Side-chain swaps in a nanobody against a peptidase propeptide domain-containing protein

The target was a peptidase propeptide domain-containing protein from Pseudomonadota.

Target sequence: MIDNDTALEIARKRAEENGWPFGEPVWIEYRPGWLGRSGRFEIETSAGMLGSKSLFEIDAATGQILSAAYIPR

Starting nanobody, numbered sequentially along the chain: QVQLVESGGGLVQPGGSLRLSCAASRSLSSFMYMGWYRQAPGKERESVASHSRFSSTYYADSVKGRFTISRDNAKNTVYLQMNSLKPEDTAVYYCTTVERGSGEISWGQGTQVTVSS

Predicted complex (target, then binder):
């Protein structure tokens, strides 16, 4: 199972590839899986005062990006 | 495909109140973002208020203290309570969601809010 820092780096790289902002504050939470399923990391970062956000869900076992989106201001 | 239906817009005098509703075709738990945007004639669309998983509530500075986002999970509905309305709040208001998994952003058709004396 990957740790928080690994999940954050995966998300940061995807944001960089897409030209999405990825800066402080950054929220991360691990959500455990159920019966035989791996959990996931939920990551949210804000691009400052304008209400834009980058949002991610990352598989905790594989590091696969399950969800990724950018919400513009 | 998610469908979003806004209602509750209308014509109101300055200082008045309106409550916008956005009925979603899916459970609100299927979204990682729910929010409201607005666009006035000749202006860029802007985020007004939103609710996401971590930063529970965002408000644009121009509406803080006057607008409140809320939801009713049982009805799959997101609300925007708008108080102390000003002519500057005149715009089409859009409900917006981001679906978990696909990351797909969905927009409603919009509801007109007009604040005029």
């Amino acid at each position: 199972m990957i740790d928080n820092d690994t999940a954050l780096e995966i998300a940061r790289k995807r944001a960089e590839e897409n030209g999405w902002p990825f800066g402080e504050p950054v929220w991360i939470e691990y959500r455990p899986g159920w019966l035989g399923r791996s959990g996931r990391f939920e990551i949210e970062t804000s691009a400052g005062m304008l209400g834009s956000k980058s949002l991610f869900e990352i598989d905790a076992a594989t590091g696969q990006i399950l969800s990724a989106a950018y919400i513009p201001r | 495909q998610v469908q979003l239906v806004e209602s509750g817009g209308g014509l109101v005098q300055p200082g008045g109140s309106l409550r916008l509703s956005c009925a979603a075709s899916r459970s609100l738990s299927s979204f990682m973002y729910m929010g409201w945007y607005r666009q006035a004639p000749g202006k860029e669309r802007e985020s007004v208020a939103s609710h996401s998983r971590f930063s529970s509530t965002y408000y644009a500075d121009s509406v803080k203290g006057r607008f409140t986002i809320s939801r009713d999970n049982a009805k799959n509905t997101v609300y925007l309570q708008m108080n102390s309305l000003k002519p500057e709040d005149t715009a089409v208001y859009y409900c917006t969601t981001v679906e978990r998994g696909s990351g797909e952003i969905s927009w409603g058709q919009g509801t007109q809010v007009t604040v005029s004396s």

All structures and binding outcomes here were computed, and none was measured.

1. In silico, the Y58W variant's affinity improved over the starting design. At this CDR2 position, tyrosine and tryptophan both lay against the target loop residues L50 and G51. The broader indole ring may have covered that patch more fully, but the unchanged partners offered no clear explanation. The swap was carried forward.

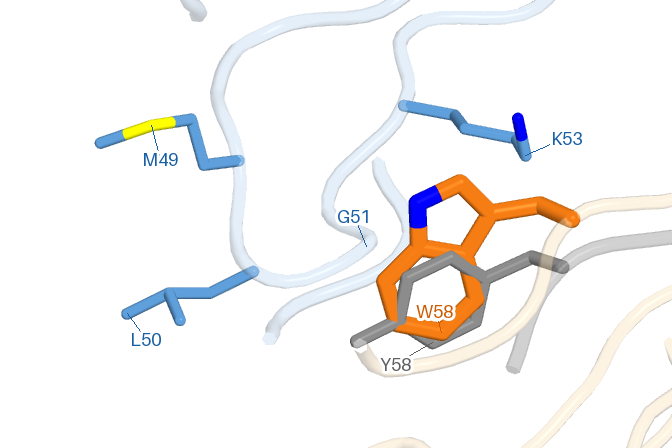
Y58W beside target M49, L50, G51 and K53, with the old side chain in gray, the new one in orange and target residues in blue. Only one of the repeated predictions is pictured each time, with dashes for its possible hydrogen bonds; the discussion ignores those that don't recur across predictions.

2. Variant F54L, modelled against the target, showed a gain in affinity over the best design so far. In that design, this CDR2 phenylalanine touched only target E42 and E44, though it had reached further in the starting model. Leucine nestled against target W27, I28, E29, E42, I43 and E44 and made a backbone hydrogen bond to E44. Nearby, binder S52 gained a hydrogen bond to target K53, and binder R53 a salt bridge to target E29. The smaller side chain probably let CDR2 settle closer to the target's strands. Y58W/F54L became the best design so far.

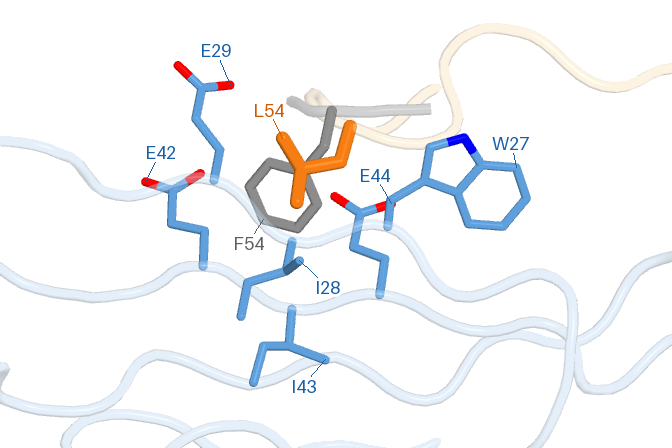
F54L among target W27, I28, E29, E42, I43 and E44.

3. Incorporating Y33F/R53M was predicted to reduce affinity. In CDR1, phenylalanine kept the tyrosine's contacts with target K53 and I71. In CDR2, arginine had formed salt bridges with target E29 and E42 and a backbone hydrogen bond to target E44, whereas methionine simply rested on target E42 and L55. Losing a positive charge beside those glutamates was a plausible cost, although neither swap was tested alone. Both were dropped.

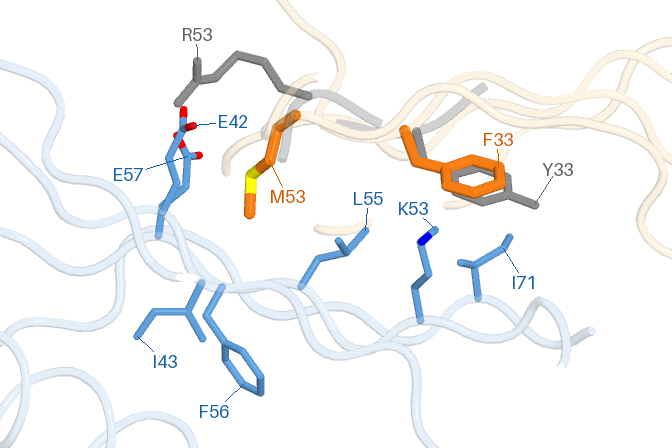
Y33F/R53M with target E42, K53, L55, I71 and their neighbours.

4. With M32L, the nanobody was expected to bind about as tightly as the best design so far. The CDR1 methionine had touched target L55, E57 and S67, while leucine reached only E57. Binder V98 picked up target L55 and binder W58 engaged target M49, perhaps offsetting both this retreat and the hydrogen bonds lost in CDR2. Methionine stayed.

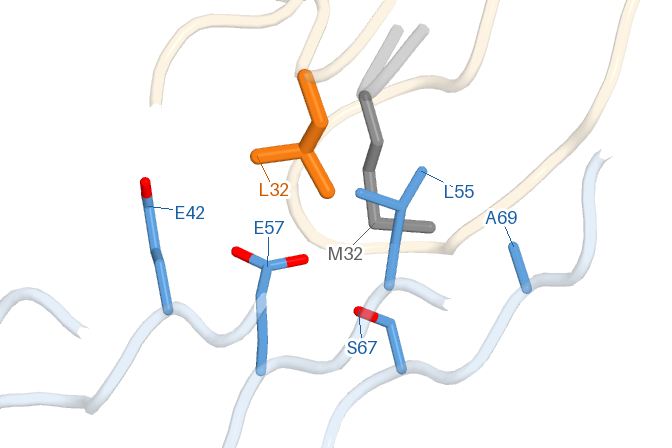
M32L near target L55, E57 and S67.

5. Relative to the best design so far, Y33E/R53G made the modelled interaction weaker. Glutamate at binder position 33 formed a salt bridge with target K53 and touched target L55, but it left target I71 and sat near the negative charge of target E44. Glycine at position 53 gave up the salt bridges to target E29 and E42. Either swap could have been responsible, though candidate 3 had also suffered when this arginine was removed. The pair was set aside.

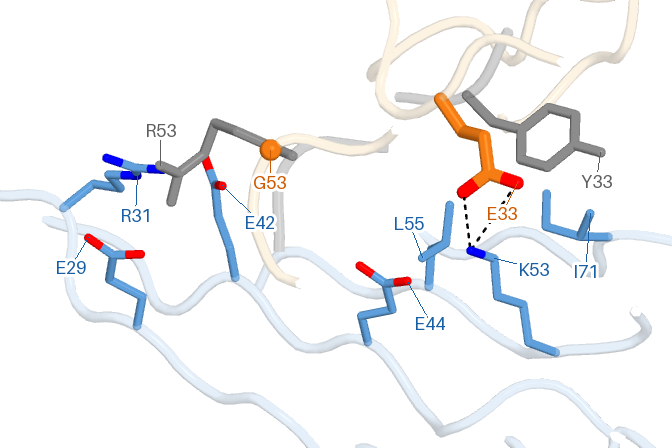
Y33E/R53G with target E29, R31, E42, E44, K53, L55 and I71.

6. The Y33V/L54K double swap sharply reduced predicted affinity. Valine kept the tyrosine's contact with target I71 and traded target K53 for L55. Lysine found no lasting partner, so all the packing of binder L54 disappeared, along with its backbone hydrogen bond. A long, charged side chain probably fitted poorly where leucine had been tucked in, but its share of the loss could not be separated from valine's. Neither swap was kept.

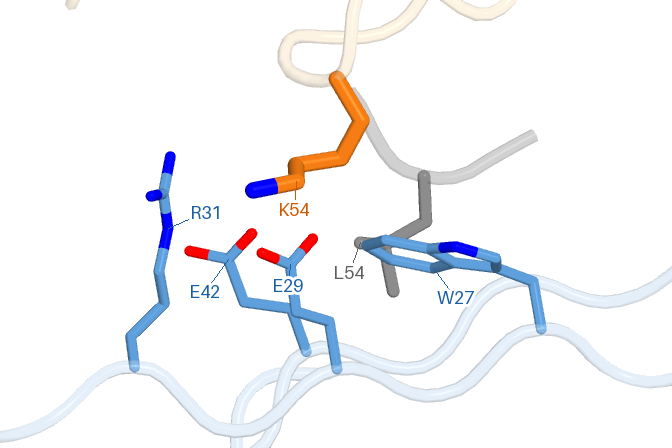
L54K near target W27, E29, R31 and E42, with the old binder laid onto the new pose.

7. In silico, the S52K/L54I variant's affinity declined steeply relative to the best design so far. Binder S52 had hydrogen-bonded to target E44 and K53; lysine instead formed a salt bridge with that glutamate and leaned on target W27. Isoleucine touched only target R31. The whole nanobody shifted, and its framework residue Y37 lost a hydrogen bond to the backbone of target P72. Lysine's bulk, isoleucine's branching near the backbone, or both may have unseated CDR2. The candidate was discarded.

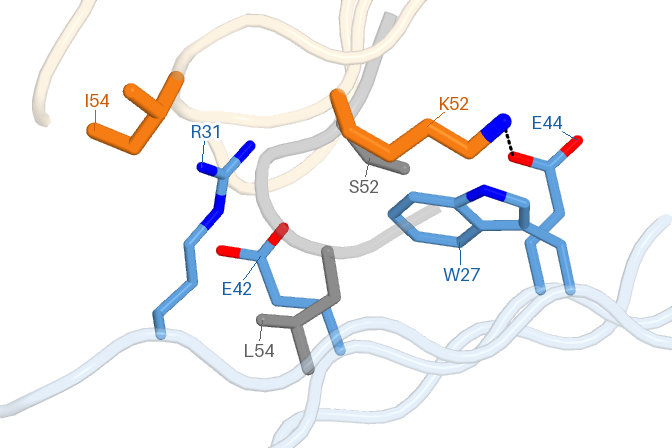
S52K/L54I near target W27, R31, E42 and E44, with the old binder superimposed on the new pose.

8. With S50R, the nanobody was predicted to bind more loosely. This CDR2 serine had only grazed target K53. Arginine reached the backbone of target G51 and P72 with hydrogen bonds, but it also put a positive charge beside K53, which lost its contacts with binder Y33 and S52. The new bonds apparently did not repay the disturbance around that lysine, and serine was retained.

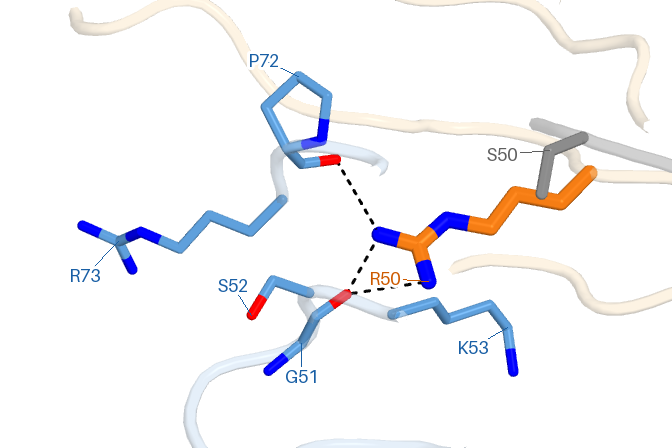
S50R with target G51, S52, K53, P72 and R73.

9. Relative to the best design so far, S50D made the computed interaction weaker. Aspartate turned serine's glancing contact into a salt bridge with target K53, yet binder R53 and L54 both lost their backbone hydrogen bonds to target E44. Since both charges had fared worse at position 50, a small neutral residue seemed to suit the neighbouring CDR2 contacts better. The swap was not adopted.

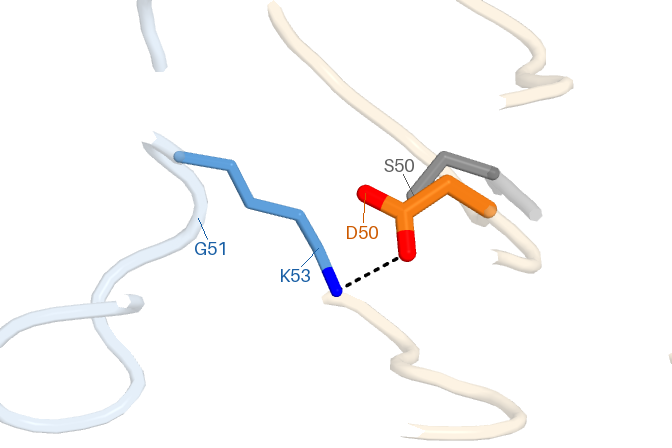
S50D beside target G51 and K53.

10. The G103R swap greatly reduced predicted affinity. The CDR3 glycine had lightly brushed target A68 and A69, whereas arginine ended up near the like charge of target R14. Further away, binder S52 and R53 lost hydrogen bonds to target K53 and E44, respectively. Repulsion, added bulk or reduced loop flexibility could each have contributed. Glycine stayed.

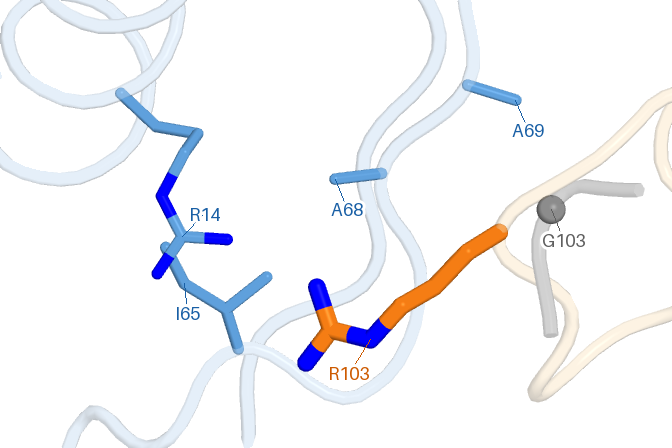
G103R with target R14, I65, A68 and A69.

11. In silico, the L54Y variant's affinity fell below that of the best design so far. Tyrosine made a backbone hydrogen bond to target W27 and lay against W27 and E42, but gave up leucine's contacts with target I28, E29, I43 and E44. Together with the earlier phenylalanine, this suggested that an aromatic ring fitted the site less well than leucine, which was kept.

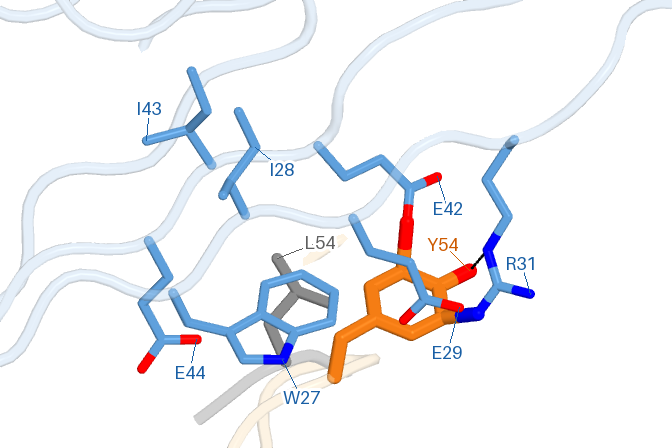
L54Y among target W27, I28, E29, R31, E42, I43 and E44.

12. Variant S52N, modelled against the target, showed a loss in affinity. Asparagine preserved serine's hydrogen bond to target E44 but not the one to target K53, and neighbouring binder R53 lost its salt bridge with target E29. Serine's short hydroxyl group appeared better sized to link the glutamate and the lysine, so it remained.

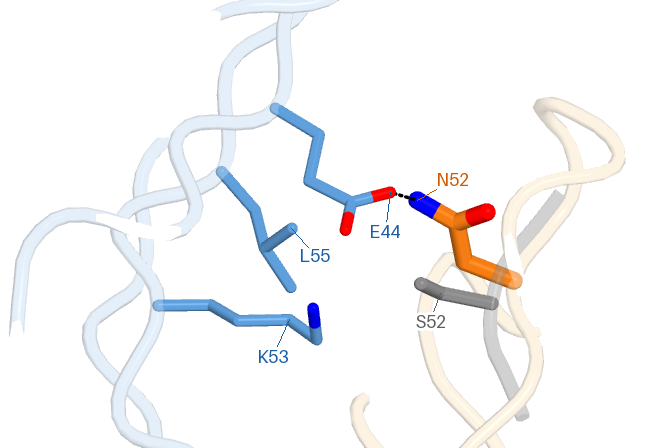
S52N beside target E44, K53 and L55.

13. Incorporating M34V/W58Y was predicted to boost affinity. Position 58 returned to its original tyrosine, which lay on target L50 and G51 just as tryptophan had. At position 34 in CDR1, neither methionine nor valine held a consistent contact with the target, so the contacts did not explain the gain. Because tryptophan had been preferred in candidate 1, an indirect effect of valine on the binder's loops was conceivable, but M34V was never tested alone. Both swaps were carried forward, with L54, as the best design so far.

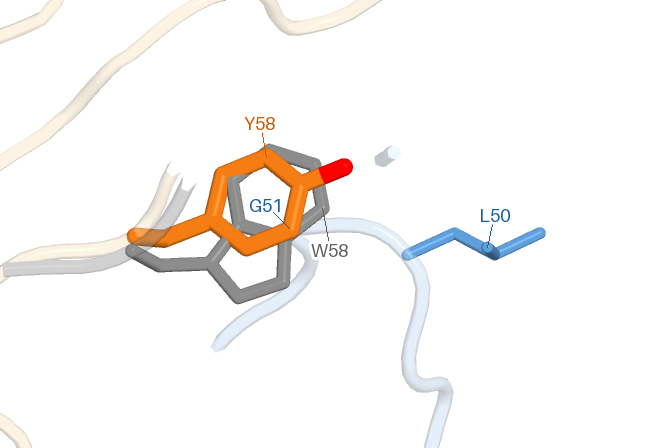
W58Y against target L50 and G51.

14. With G101V, the nanobody was expected to bind far more loosely than the best design so far. This CDR3 glycine had made a backbone hydrogen bond to target S67, while valine merely skimmed target R40, L66 and S67. Binder R100 took up a backbone bond to S67, but binder M32 lost touch with that residue, and binder S52 and S56 lost their bonds to target K53. A branched side chain may have prevented the loop shape that glycine allowed. The swap was dropped.

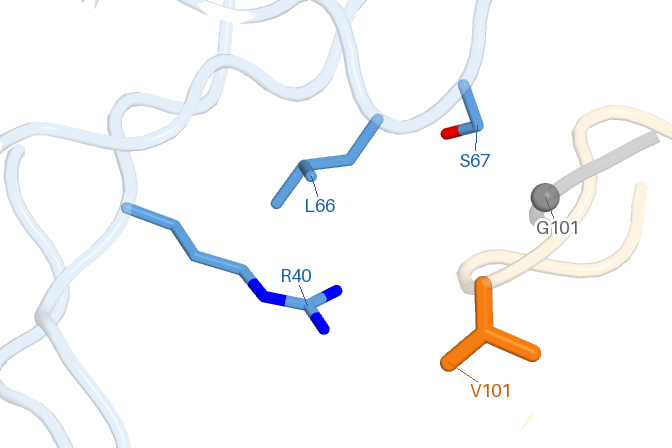
G101V near target R40, L66 and S67.

15. Relative to the best design so far, L54R made the predicted interaction much weaker. Arginine kept none of leucine's packing or its backbone hydrogen bond, and lay close to the positive charge of target R31. Echoing the lysine in candidate 6, this suggested that the site rewarded a snug nonpolar fit despite the surrounding glutamates. Leucine was retained.

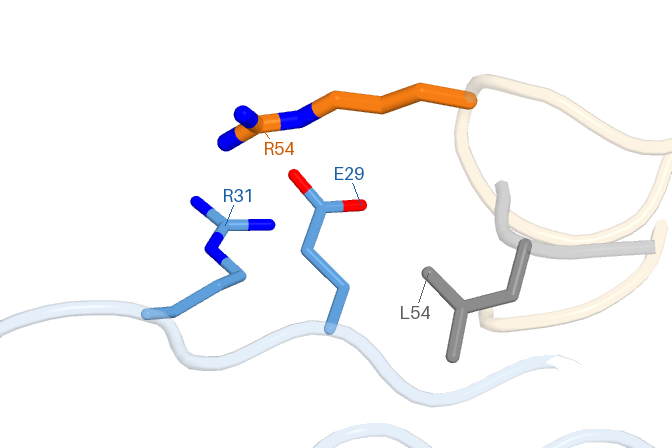
L54R near target E29 and R31, with the old binder overlaid on the new pose.

16. The S55K swap reduced computed affinity. This CDR2 serine had touched target W27, hydrogen-bonded to target E44 and K53, and made a backbone bond to that same glutamate. Lysine kept only the W27 contact, and binder R53 lost its salt bridge to target E29. The long side chain probably could not stand in for a closely placed hydroxyl, and serine stayed.

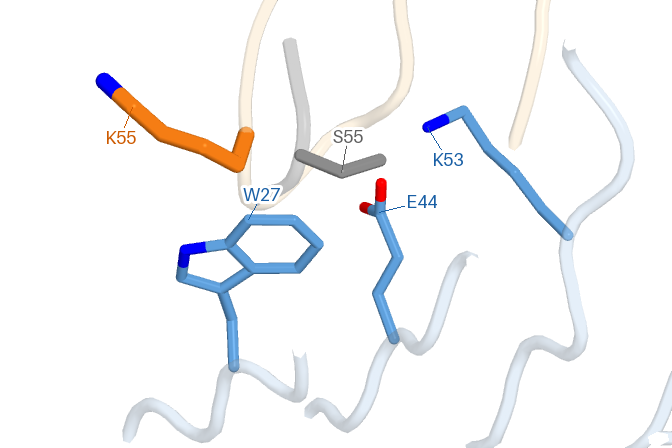
S55K with target W27, E44 and K53.

The best design overall was candidate 13, predicted to bind far better than the starting nanobody and modelled with a confident interface. With position 58 back to tyrosine, it differed from the start only by M34V/F54L.

Final sequence: QVQLVESGGGLVQPGGSLRLSCAASRSLSSFMYVGWYRQAPGKERESVASHSRLSSTYYADSVKGRFTISRDNAKNTVYLQMNSLKPEDTAVYYCTTVERGSGEISWGQGTQVTVSS

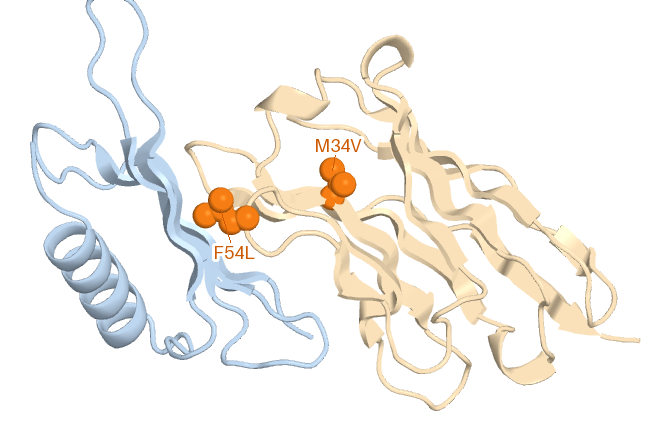
The whole final complex, with the target in pale blue, the binder in pale orange and the M34V/F54L side chains as orange spheres.

For this target, the predictions favored a CDR2 seated closely against the strands bearing target W27 to E29 and E42 to E44. Leucine at binder position 54 did better there than aromatic or positively charged residues. Serines at 52 and 55 linked target E44 and K53, and longer polar replacements fared worse. Arginine at 53 paired with target E29 and E42 and appeared worth keeping, though it was only replaced in double swaps. Position 50 did best small and neutral, and an aromatic ring at 58 covered target L50 and G51.

Beyond CDR2, the favored design gathered binder Y33, Y37, V98 and I105 around target I71, bonded Y37 to the backbone of target P72 and paired binder R100 with target E57; of these positions, only 33 was varied. Position 32 accepted methionine or leucine, valine at 34 had no established role, and glycine was strongly preferred to the replacements tried at 101 and 103. The predictions argued against bulk at those glycines, against extra positive charge near target R14, R31 or K53, and against gaining a salt bridge at the expense of CDR2's existing hydrogen bonds.